# Designing a minibinder against an archaeal glutamate 5-kinase

How can a small helical protein grip a surface that is both oily and charged? This site on glutamate 5-kinase from a Candidatus Methanofastidiosa archaeon sets an exposed tryptophan and isoleucines among arginines and aspartates. A binder has to cover nonpolar surface without stranding polar groups away from water. The structures and binding effects described here may be plausible, but they are computed and have not been measured.

Target sequence, possibly a single domain: MIANSEVEDVILKAVSGEEIGTLFLAERHIQKNRARWIILARASGTVRVDSGAKAAVLGKNSLLPAGIVDVEGSFDRGDVVKLECDGKIFAKGITDYTSEELMKIKGVHTHQIENVLGYSNYNNVIKKENIGILEELN

Starting binder, 76 residues: SDEDIKFIGELIISLINQIINYEKRRPELVKQIKNTKDEKEYEKLVKELKELPIKFRIHLKQRIDMVIDAIKFFLN

The two are predicted to dock like this:
Amino acid sequence: MIANSEVEDVILKAVSGEEIGTLFLAERHIQKNRARWIILARASGTVRVDSGAKAAVLGKNSLLPAGIVDVEGSFDRGDVVKLECDGKIFAKGITDYTSEELMKIKGVHTHQIENVLGYSNYNNVIKKENIGILEELN
Amino acid sequence: SDEDIKFIGELIISLINQIINYEKRRPELVKQIKNTKDEKEYEKLVKELKELPIKFRIHLKQRIDMVIDAIKFFLN
């Protein structure tokens, strides 16, 4: 059972923040720090992608279902997953779909997600801002 | 920074949605079990219902730890 004080502490820290004068520099900083955190975070599974999807991710695009070849592990929306192509992990990201949903929509074009799942929540499997590319952090 | 706090907020919202989805899933399973006639589907759903509280506790702890780790990483 989770402790209420831990949740409360997290919420209080999240509502306090600064604004506008550092926005440009903060934007650049956040992309580095978010990507670093994602790479350091524990992954709950692996999403295997084709070479086209790998190239798109390395080119700073979001991961779409059409590029997914296979899914390993059991994970929920908001979990960190590894991205693998040709047997090699090249990135990590925060998934917007469960492992079960991805098994159903792998290889499917984005506009057909609702036909496959019976509902549609997101166009992207992993938003580009939530992808950490392993080679860029070295 | 504001973007770091925004990201932490996104993780907290994801945690809250995970809790809400768990609370919705239990009655959905009960309804599906009552309405299924296929024996293999019935057994699958009963197994899922039995495992749900255990899986939820494990996943919730992991997600809370993830959020705490993010707070420590971004906010010191």
């Amino acid at each position: 059972m989770i402790a209420n004080s831990e949740v409360e502490d997290v919420i209080l820290k999240a509502v306090s923040g600064e604004e506008i004068g550092t926005l440009f520099l903060a934007e650049r900083h956040i992309q580095k720090n978010r990507a670093r955190w994602i790479i350091l975070a524990r992954a709950s599974g692996t999403v295997r992608v084709d070479s086209g999807a790998k190239a798109a991710v390395l080119g700073k695009n979001s991961l779409l279902p059409a590029g997914i070849v296979d899914v390993e592990g059991s994970f929920d929306r908001g979990d960190v997953v590894k991205l693998e192509c040709d047997g090699k992990i090249f990135a990590k990201g925060i998934t917007d779909y469960t492992s079960e949903e991805l098994m159903k929509i792998k290889g499917v074009h984005t506009h057909q997600i609702e036909n496959v799942l019976g509902y549609s929540n997101y166009n992207n499997v992993i938003k580009k801002e939530n992808i950490g590319i392993l080679e860029e952090l070295n | 920074s504001d973007e770091d706090i925004k990201f932490i907020g996104e993780l907290i919202i994801s945690l809250i949605n995970q809790i809400i989805n768990y609370e919705k899933r239990r009655p959905e399973l009960v309804k599906q079990i009552k309405n299924t006639k296929d024996e293999k589907e019935y057994e699958k759903l009963v197994k899922e219902l039995k495992e749900l509280p255990i899986k939820f506790r494990i996943h919730l702890k992991q997600r809370i730890d993830m959020v705490i780790d993010a707070i420590k990483f971004f906010l010191n």

In its first helix, the binder rests E3 on target I30, F7 on target R34, W37 and I94, and L11 on target W37. Binder E10 forms a salt bridge with target R34, and binder Q18 hydrogen-bonds to target D76. In the second helix, M66, A70, F73 and F74 gather around target W37, while R63 reaches the target's R77 to D79 stretch.

Each step makes changes to the parent, the best binder so far.

## Step 1: What follows from L to M at position 60, I to S at position 64 and D to K at position 69?

Result: Computed binding goes down sharply, and no reliable pose emerges. In the parent's second helix, L60 and I64 have no lasting target contact, and D69 only grazes target W37. Contacts explain little here, though a small polar serine could weaken the binder's own packing.

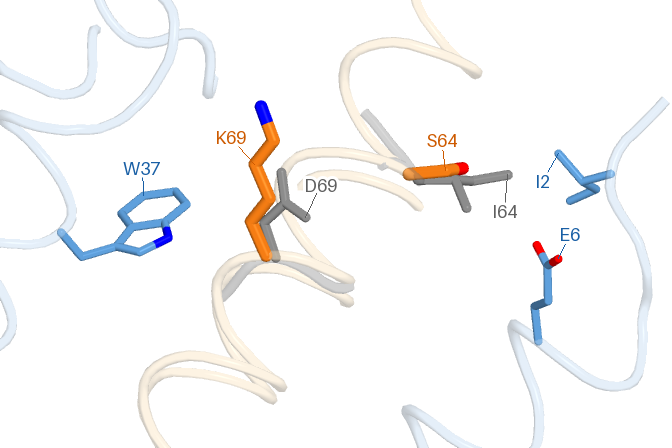
Changes at 69 and 64, overlaid on the parent's pose near target I2, E6 and W37, with old side chains gray, new ones orange and target residues blue. Each close-up shows one of several predicted models, with close polar atoms joined by dashes; some don't hold up in repeat predictions, and the text doesn't count them.

## Step 2: How do F to R at position 7 and F to Y at position 73 fare?

Result: Computed binding goes far down, leaving the binder's placement uncertain. Both phenylalanines lie against target W37 in the parent. Arginine brings positive charge near target R34, and tyrosine adds a hydroxyl needing a partner, so either might disturb this patch.

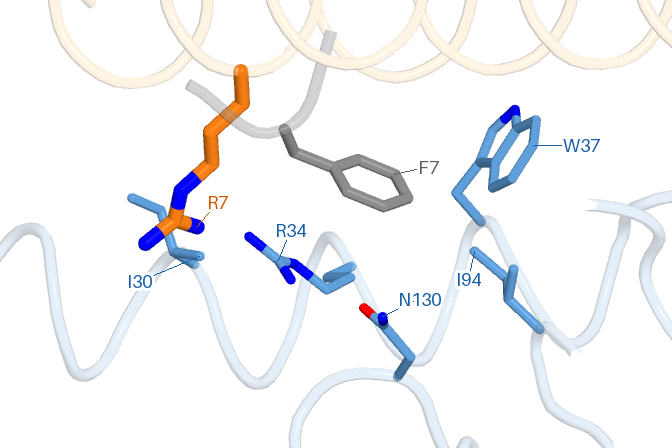
F to R at position 7, overlaid on the parent's pose beside target R34, W37 and I94.

## Step 3: What about F to N at position 7 and F to L at position 73?

Result: There is a large drop in computed binding, with no dependable pose. Asparagine is short and polar, and leucine lacks a flat ring. Together they probably cover target W37 less well than two phenylalanines do.

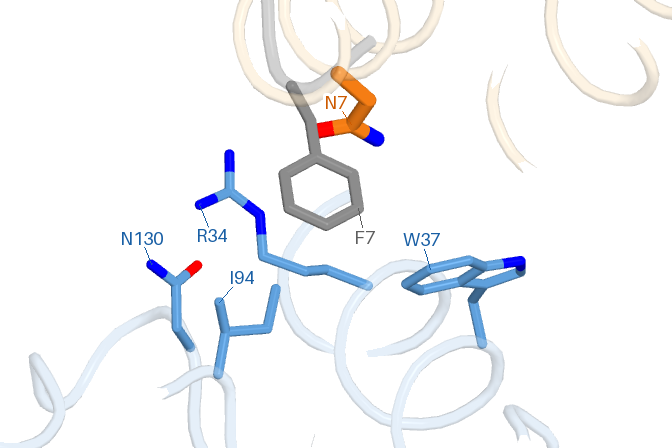
N replacing F at position 7, placed on the parent's pose near target R34, W37 and I94.

## Step 4: What comes of E to G at position 3, E to D at position 10 and L to Q at position 11?

Result: Computed binding goes down steeply, and the pose is unresolved. Glycine removes the side chain resting on target I30, aspartate shortens the reach toward target R34, and glutamine puts a polar group by target W37. Any of these first-helix changes could contribute.

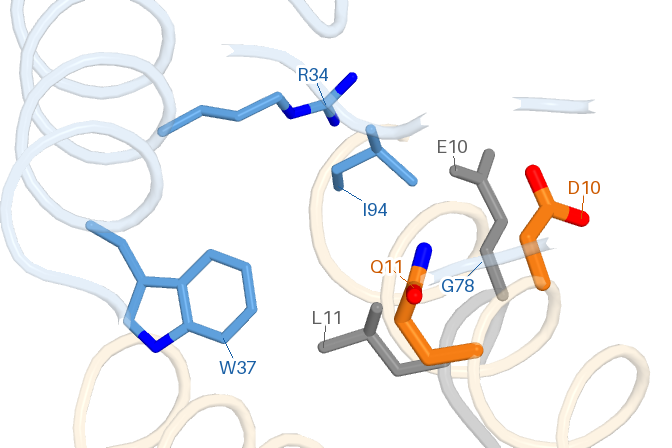
The changes at 11 and 10, with target R34, W37, G78 and I94.

## Step 5: How does the binder take E to K at position 3 and E to W at position 10?

Result: Down goes computed binding, by a wide margin, with no trustworthy pose. Tryptophan cannot replace E10's salt bridge to target R34, and lysine reverses the charge beside target I30. Losing two acids may leave this helix poorly matched to an arginine-bearing surface.

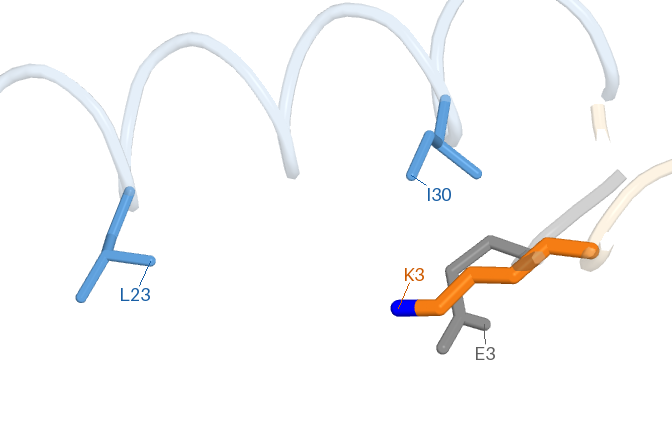
E to K at position 3, with target L23 and I30.

## Step 6: What do D to L at position 2, F to L at position 7 and E to S at position 10 do?

Result: Computed binding goes down heavily, and no clear pose appears. Binder D2 has no regular target partner, but F7 and E10 both engage target R34. Leucine retains only part of the ring's bulk, and serine gives up the charge, so both are plausible causes.

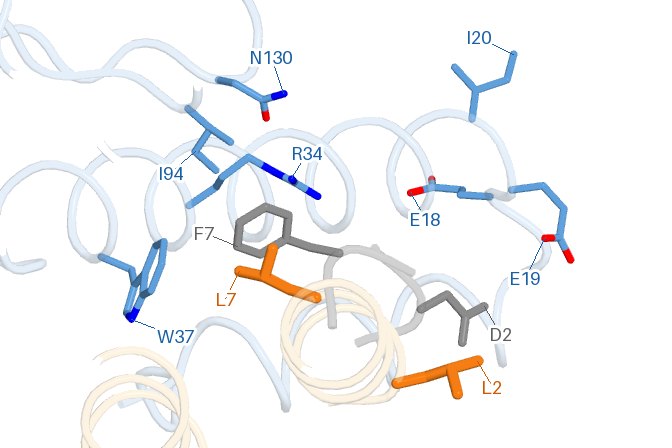
The changes at 7 and 2, with target E18 to I20, R34, W37 and I94.

## Step 7: What happens with E to D at position 3, S to N at position 14 and R to K at position 63?

Result: Computed binding goes down. Binder D3 makes a backbone hydrogen bond with target R34, and N14 settles against target G78. K63 keeps the links to target R77's backbone and D79 but leaves G78. The pose moves, however, breaking binder E10's salt bridge and Q18's hydrogen bond, which may outweigh the gains.

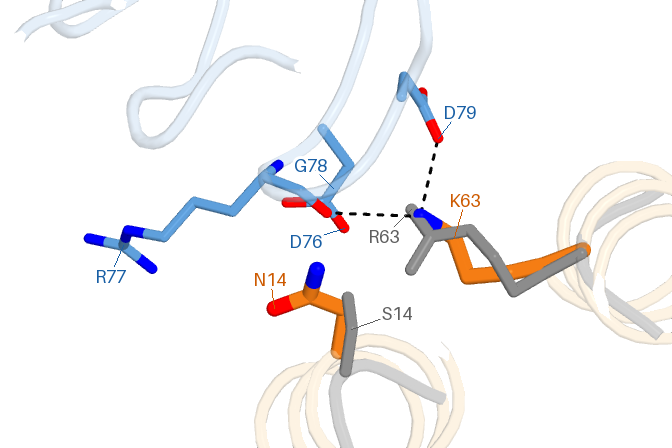
The changes at 63 and 14, along target D76 to D79.

## Step 8: Where do Q to R at position 62 and I to K at position 68 lead?

Result: Computed binding goes up sharply, and this design becomes the parent. Neither second-helix position had a persistent target contact. In an adjusted pose, R62 hydrogen-bonds to the backbone of target S74 and K68 leans on target V10. These long side chains seem to widen the interface, though their shares cannot be separated.

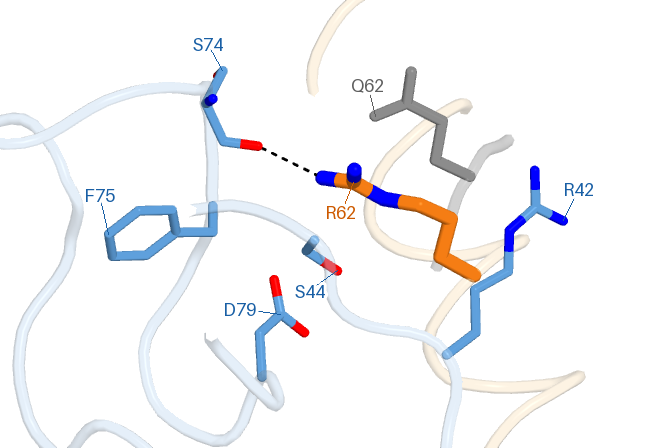
Q to R at position 62, with target S74, F75 and D79.

## Step 9: How about F to S at position 7, R to E at position 62 and K to E at position 72?

Result: Computed binding goes a long way down, without a credible pose. Serine strips away the ring covering target W37 and I94. Glutamate cannot donate R62's hydrogen bond to target S74 and may be repelled by target D79. Binder K72 has no stable contact to lose.

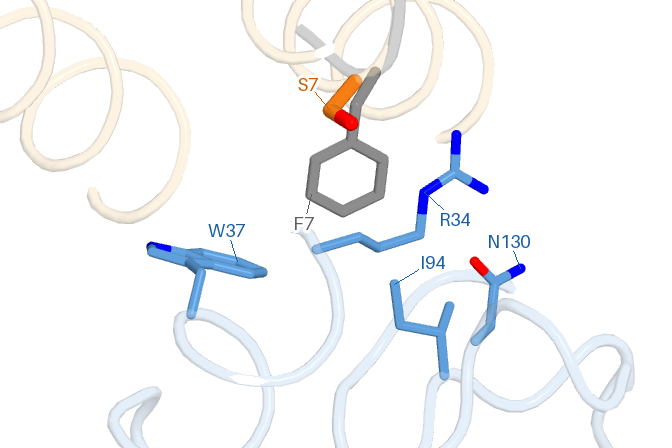
F to S at position 7, superposed on the parent's pose near target R34, W37 and I94.

## Step 10: What is the effect of S to Y at position 14, Q to L at position 18 and R to K at position 57?

Result: Computed binding goes up, and all three changes carry forward. Binder S14 only brushed target R77 and G78. With the pose shifted, Y14 lies against both, reaches target I94 and D96, and hydrogen-bonds to D96. A ring tipped with a hydroxyl plausibly suits this mixed surface, although its effect is not isolated. Binder L18 rests on target D76 in place of Q18's hydrogen bond, and K57 stays clear of the target.

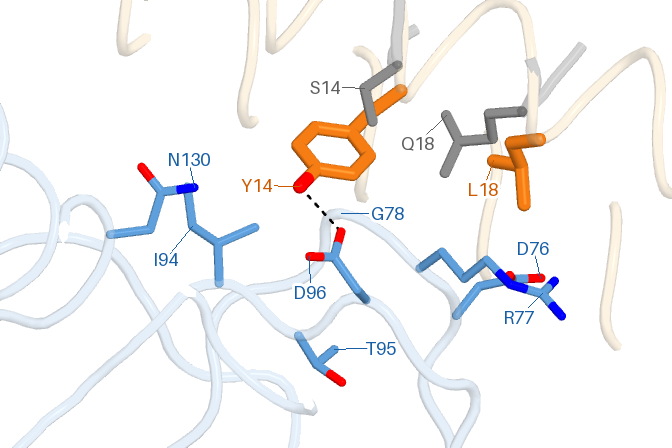
The changes at 14 and 18, with target D76 to G78 and I94 to D96.

## Step 11: What results from L to Y at position 15, M to Q at position 66 and L to F at position 75?

Result: Computed binding holds about level, so the parent stays. Binder Q66 keeps methionine's contact with target W37 and adds a hydrogen bond to target G78's backbone, while binder Y15 and F75 find no partner. Gains and losses elsewhere may cancel: binder H59 and R63 add packing, but L11 and L18 lose theirs, and H59's hydrogen bond to target S74 breaks.

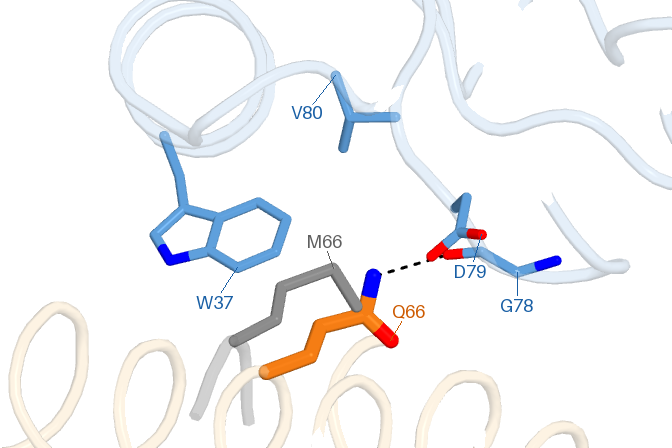
M to Q at position 66, with target W37 and G78 to V80.

## Step 12: How do D to L at position 4, F to W at position 7 and L to W at position 60 turn out?

Result: A steep fall in computed binding leaves no convincing pose. The parent's F7 fits among target R34, W37, I38 and I94, where tryptophan may be too large. Binder D4 only skims target N33 and L60 has no steady partner, but their replacements could also matter.

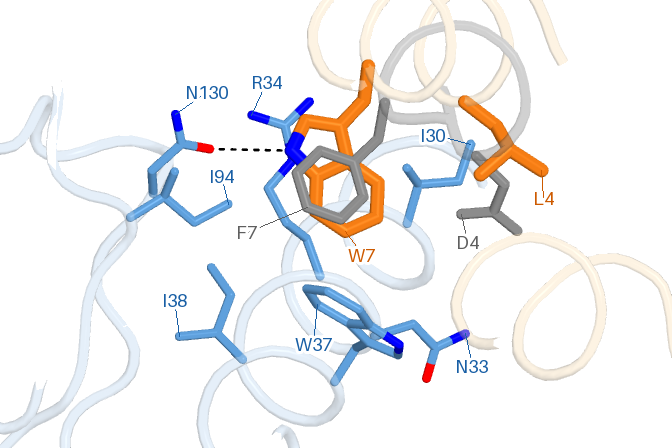
The changes at 7 and 4, with target N33, R34, W37, I38 and I94.

## Step 13: What follows from H to L at position 59, I to A at position 64 and A to F at position 70?

Result: Computed binding goes down greatly, and the pose becomes uncertain. Binder H59 lies on target F75 and donates or accepts a hydrogen bond with target S74, which leucine's side chain cannot do. Phenylalanine may crowd target W37 where A70 fits, and alanine at 64 could loosen the binder's fold.

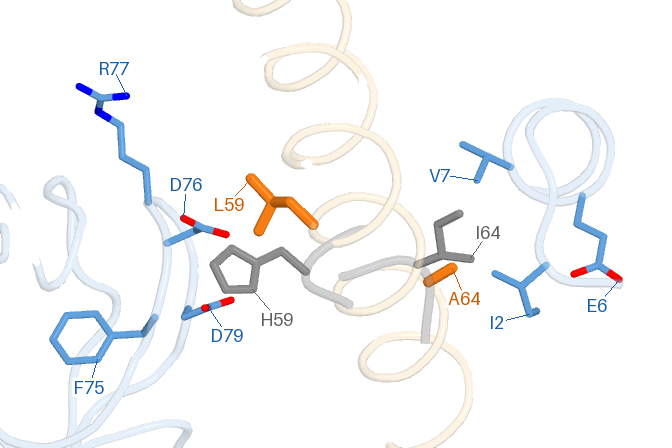
The changes at 59 and 64, with target I2, E6, V7 and F75 to R77.

## Step 14: What about I to H at position 8 and K to L at position 61?

Result: Computed binding goes far down, with no settled pose. Neither original residue holds the target, so contacts offer no explanation. An effect on how the binder's helices pack is possible.

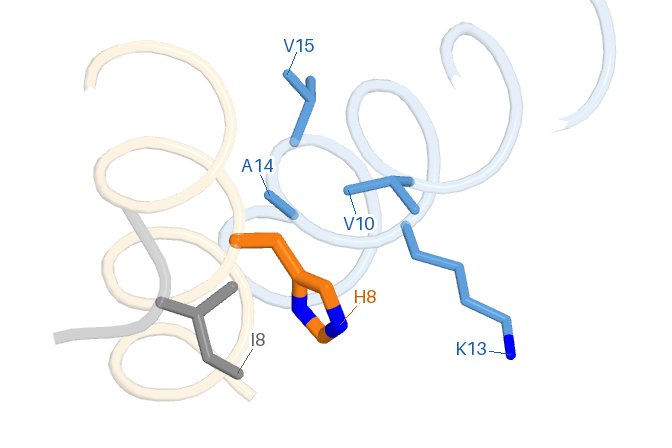
I to H at position 8, overlaid on the parent's pose near target V10 and K13 to V15.

## Step 15: What do L to Y at position 15 and L to F at position 75 do as a pair?

Result: Computed binding goes down. Neither new ring engages the target, and binder H59 trades its hydrogen bond to target S74 for contact with target D76. Step 11 differs only by having Q66 and holds level, suggesting that glutamine offsets this pair's cost.

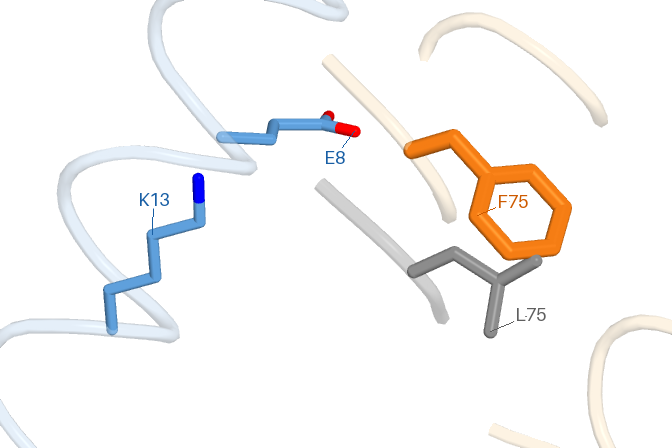
L to F at position 75, with target E8 and K13.

## Step 16: What happens with E to H at position 3 and F to L at position 73?

Result: The drop in computed binding is large. Binder H3 gains contact with target I30, but L73 only grazes target W37, whereas F73 covered both it and R36. Binder H59 and R62 also lose their hydrogen bonds to target S74. As in step 3, leucine appears a poor substitute for the ring.

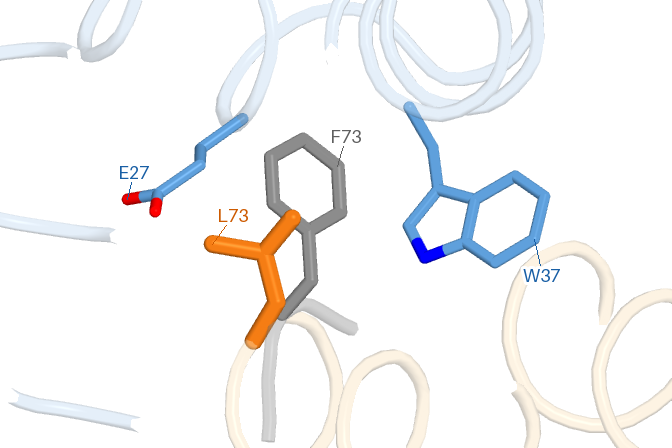
F to L at position 73 near target E27 and W37, with the parent laid onto the new pose.

## Step 17: How do E to L at position 10, Y to I at position 14 and L to H at position 60 fare?

Result: Computed binding goes down sharply. Binder L10 gives up the salt bridge to target R34 and hardly reaches target N130. Of tyrosine's contacts, I14 keeps only target G78, and H60 finds none. Binder H59 and R63 lose hydrogen bonds too, and added packing elsewhere apparently cannot replace so many polar links.

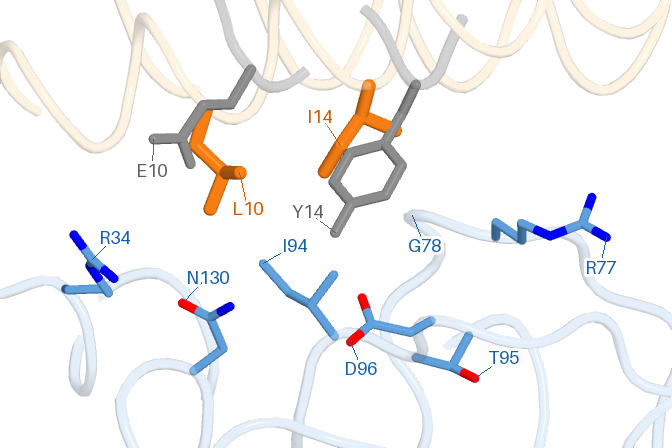
The changes at 14 and 10, with target R34, R77, G78, I94 and D96.

## Step 18: What comes of K to E at position 31, M to Q at position 66 and L to F at position 75?

Result: Computed binding goes up, and these changes are kept. Binder Q66 again touches target W37 and hydrogen-bonds to target G78's backbone, while binder E31 and F75 make no lasting contact. The shifts at L18, H59 and R63 echo step 11, but L11 stays on target W37. Glutamine is the likeliest contributor, though keeping L15 or introducing E31 may also help.

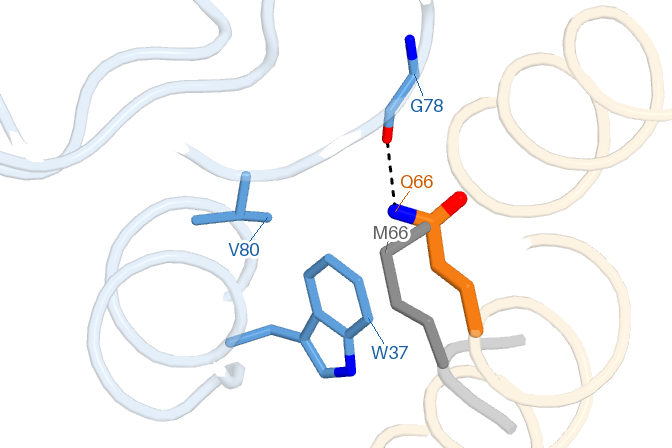
M to Q at position 66, with target W37, G78 and V80.

## What does this target want from a binder?

The best design combines steps 8, 10 and 18. It has a confidently modelled interface and far stronger computed binding than the start.

Final binder: SDEDIKFIGELIIYLINLIINYEKRRPELVEQIKNTKDEKEYEKLVKELKELPIKFKIHLKRRIDQVKDAIKFFFN

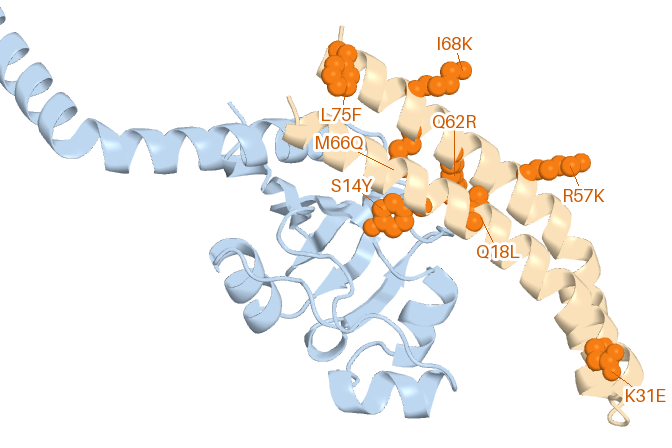
The final complex, with the target pale blue, the binder pale orange and changed side chains as orange spheres.

The predictions favor a mostly nonpolar cradle for target W37: phenylalanines at binder positions 7, 73 and 74, leucine at 11 and a small alanine at 70. Around it they favor polar side chains with specific partners. These are glutamate at 10 for target R34, tyrosine at 14 for target D96, glutamine at 66 for target G78's backbone, and arginines at 62 and 63 for target D79 and the nearby backbone. Binder H59 adds packing on target F75 and D76.

They disfavor replacing F7 or F73, shortening or neutralizing E10, and giving up Y14. Even positions without target contacts can matter to computed binding. Because every step combines changes, these preferences are better supported as a pattern than at any single position.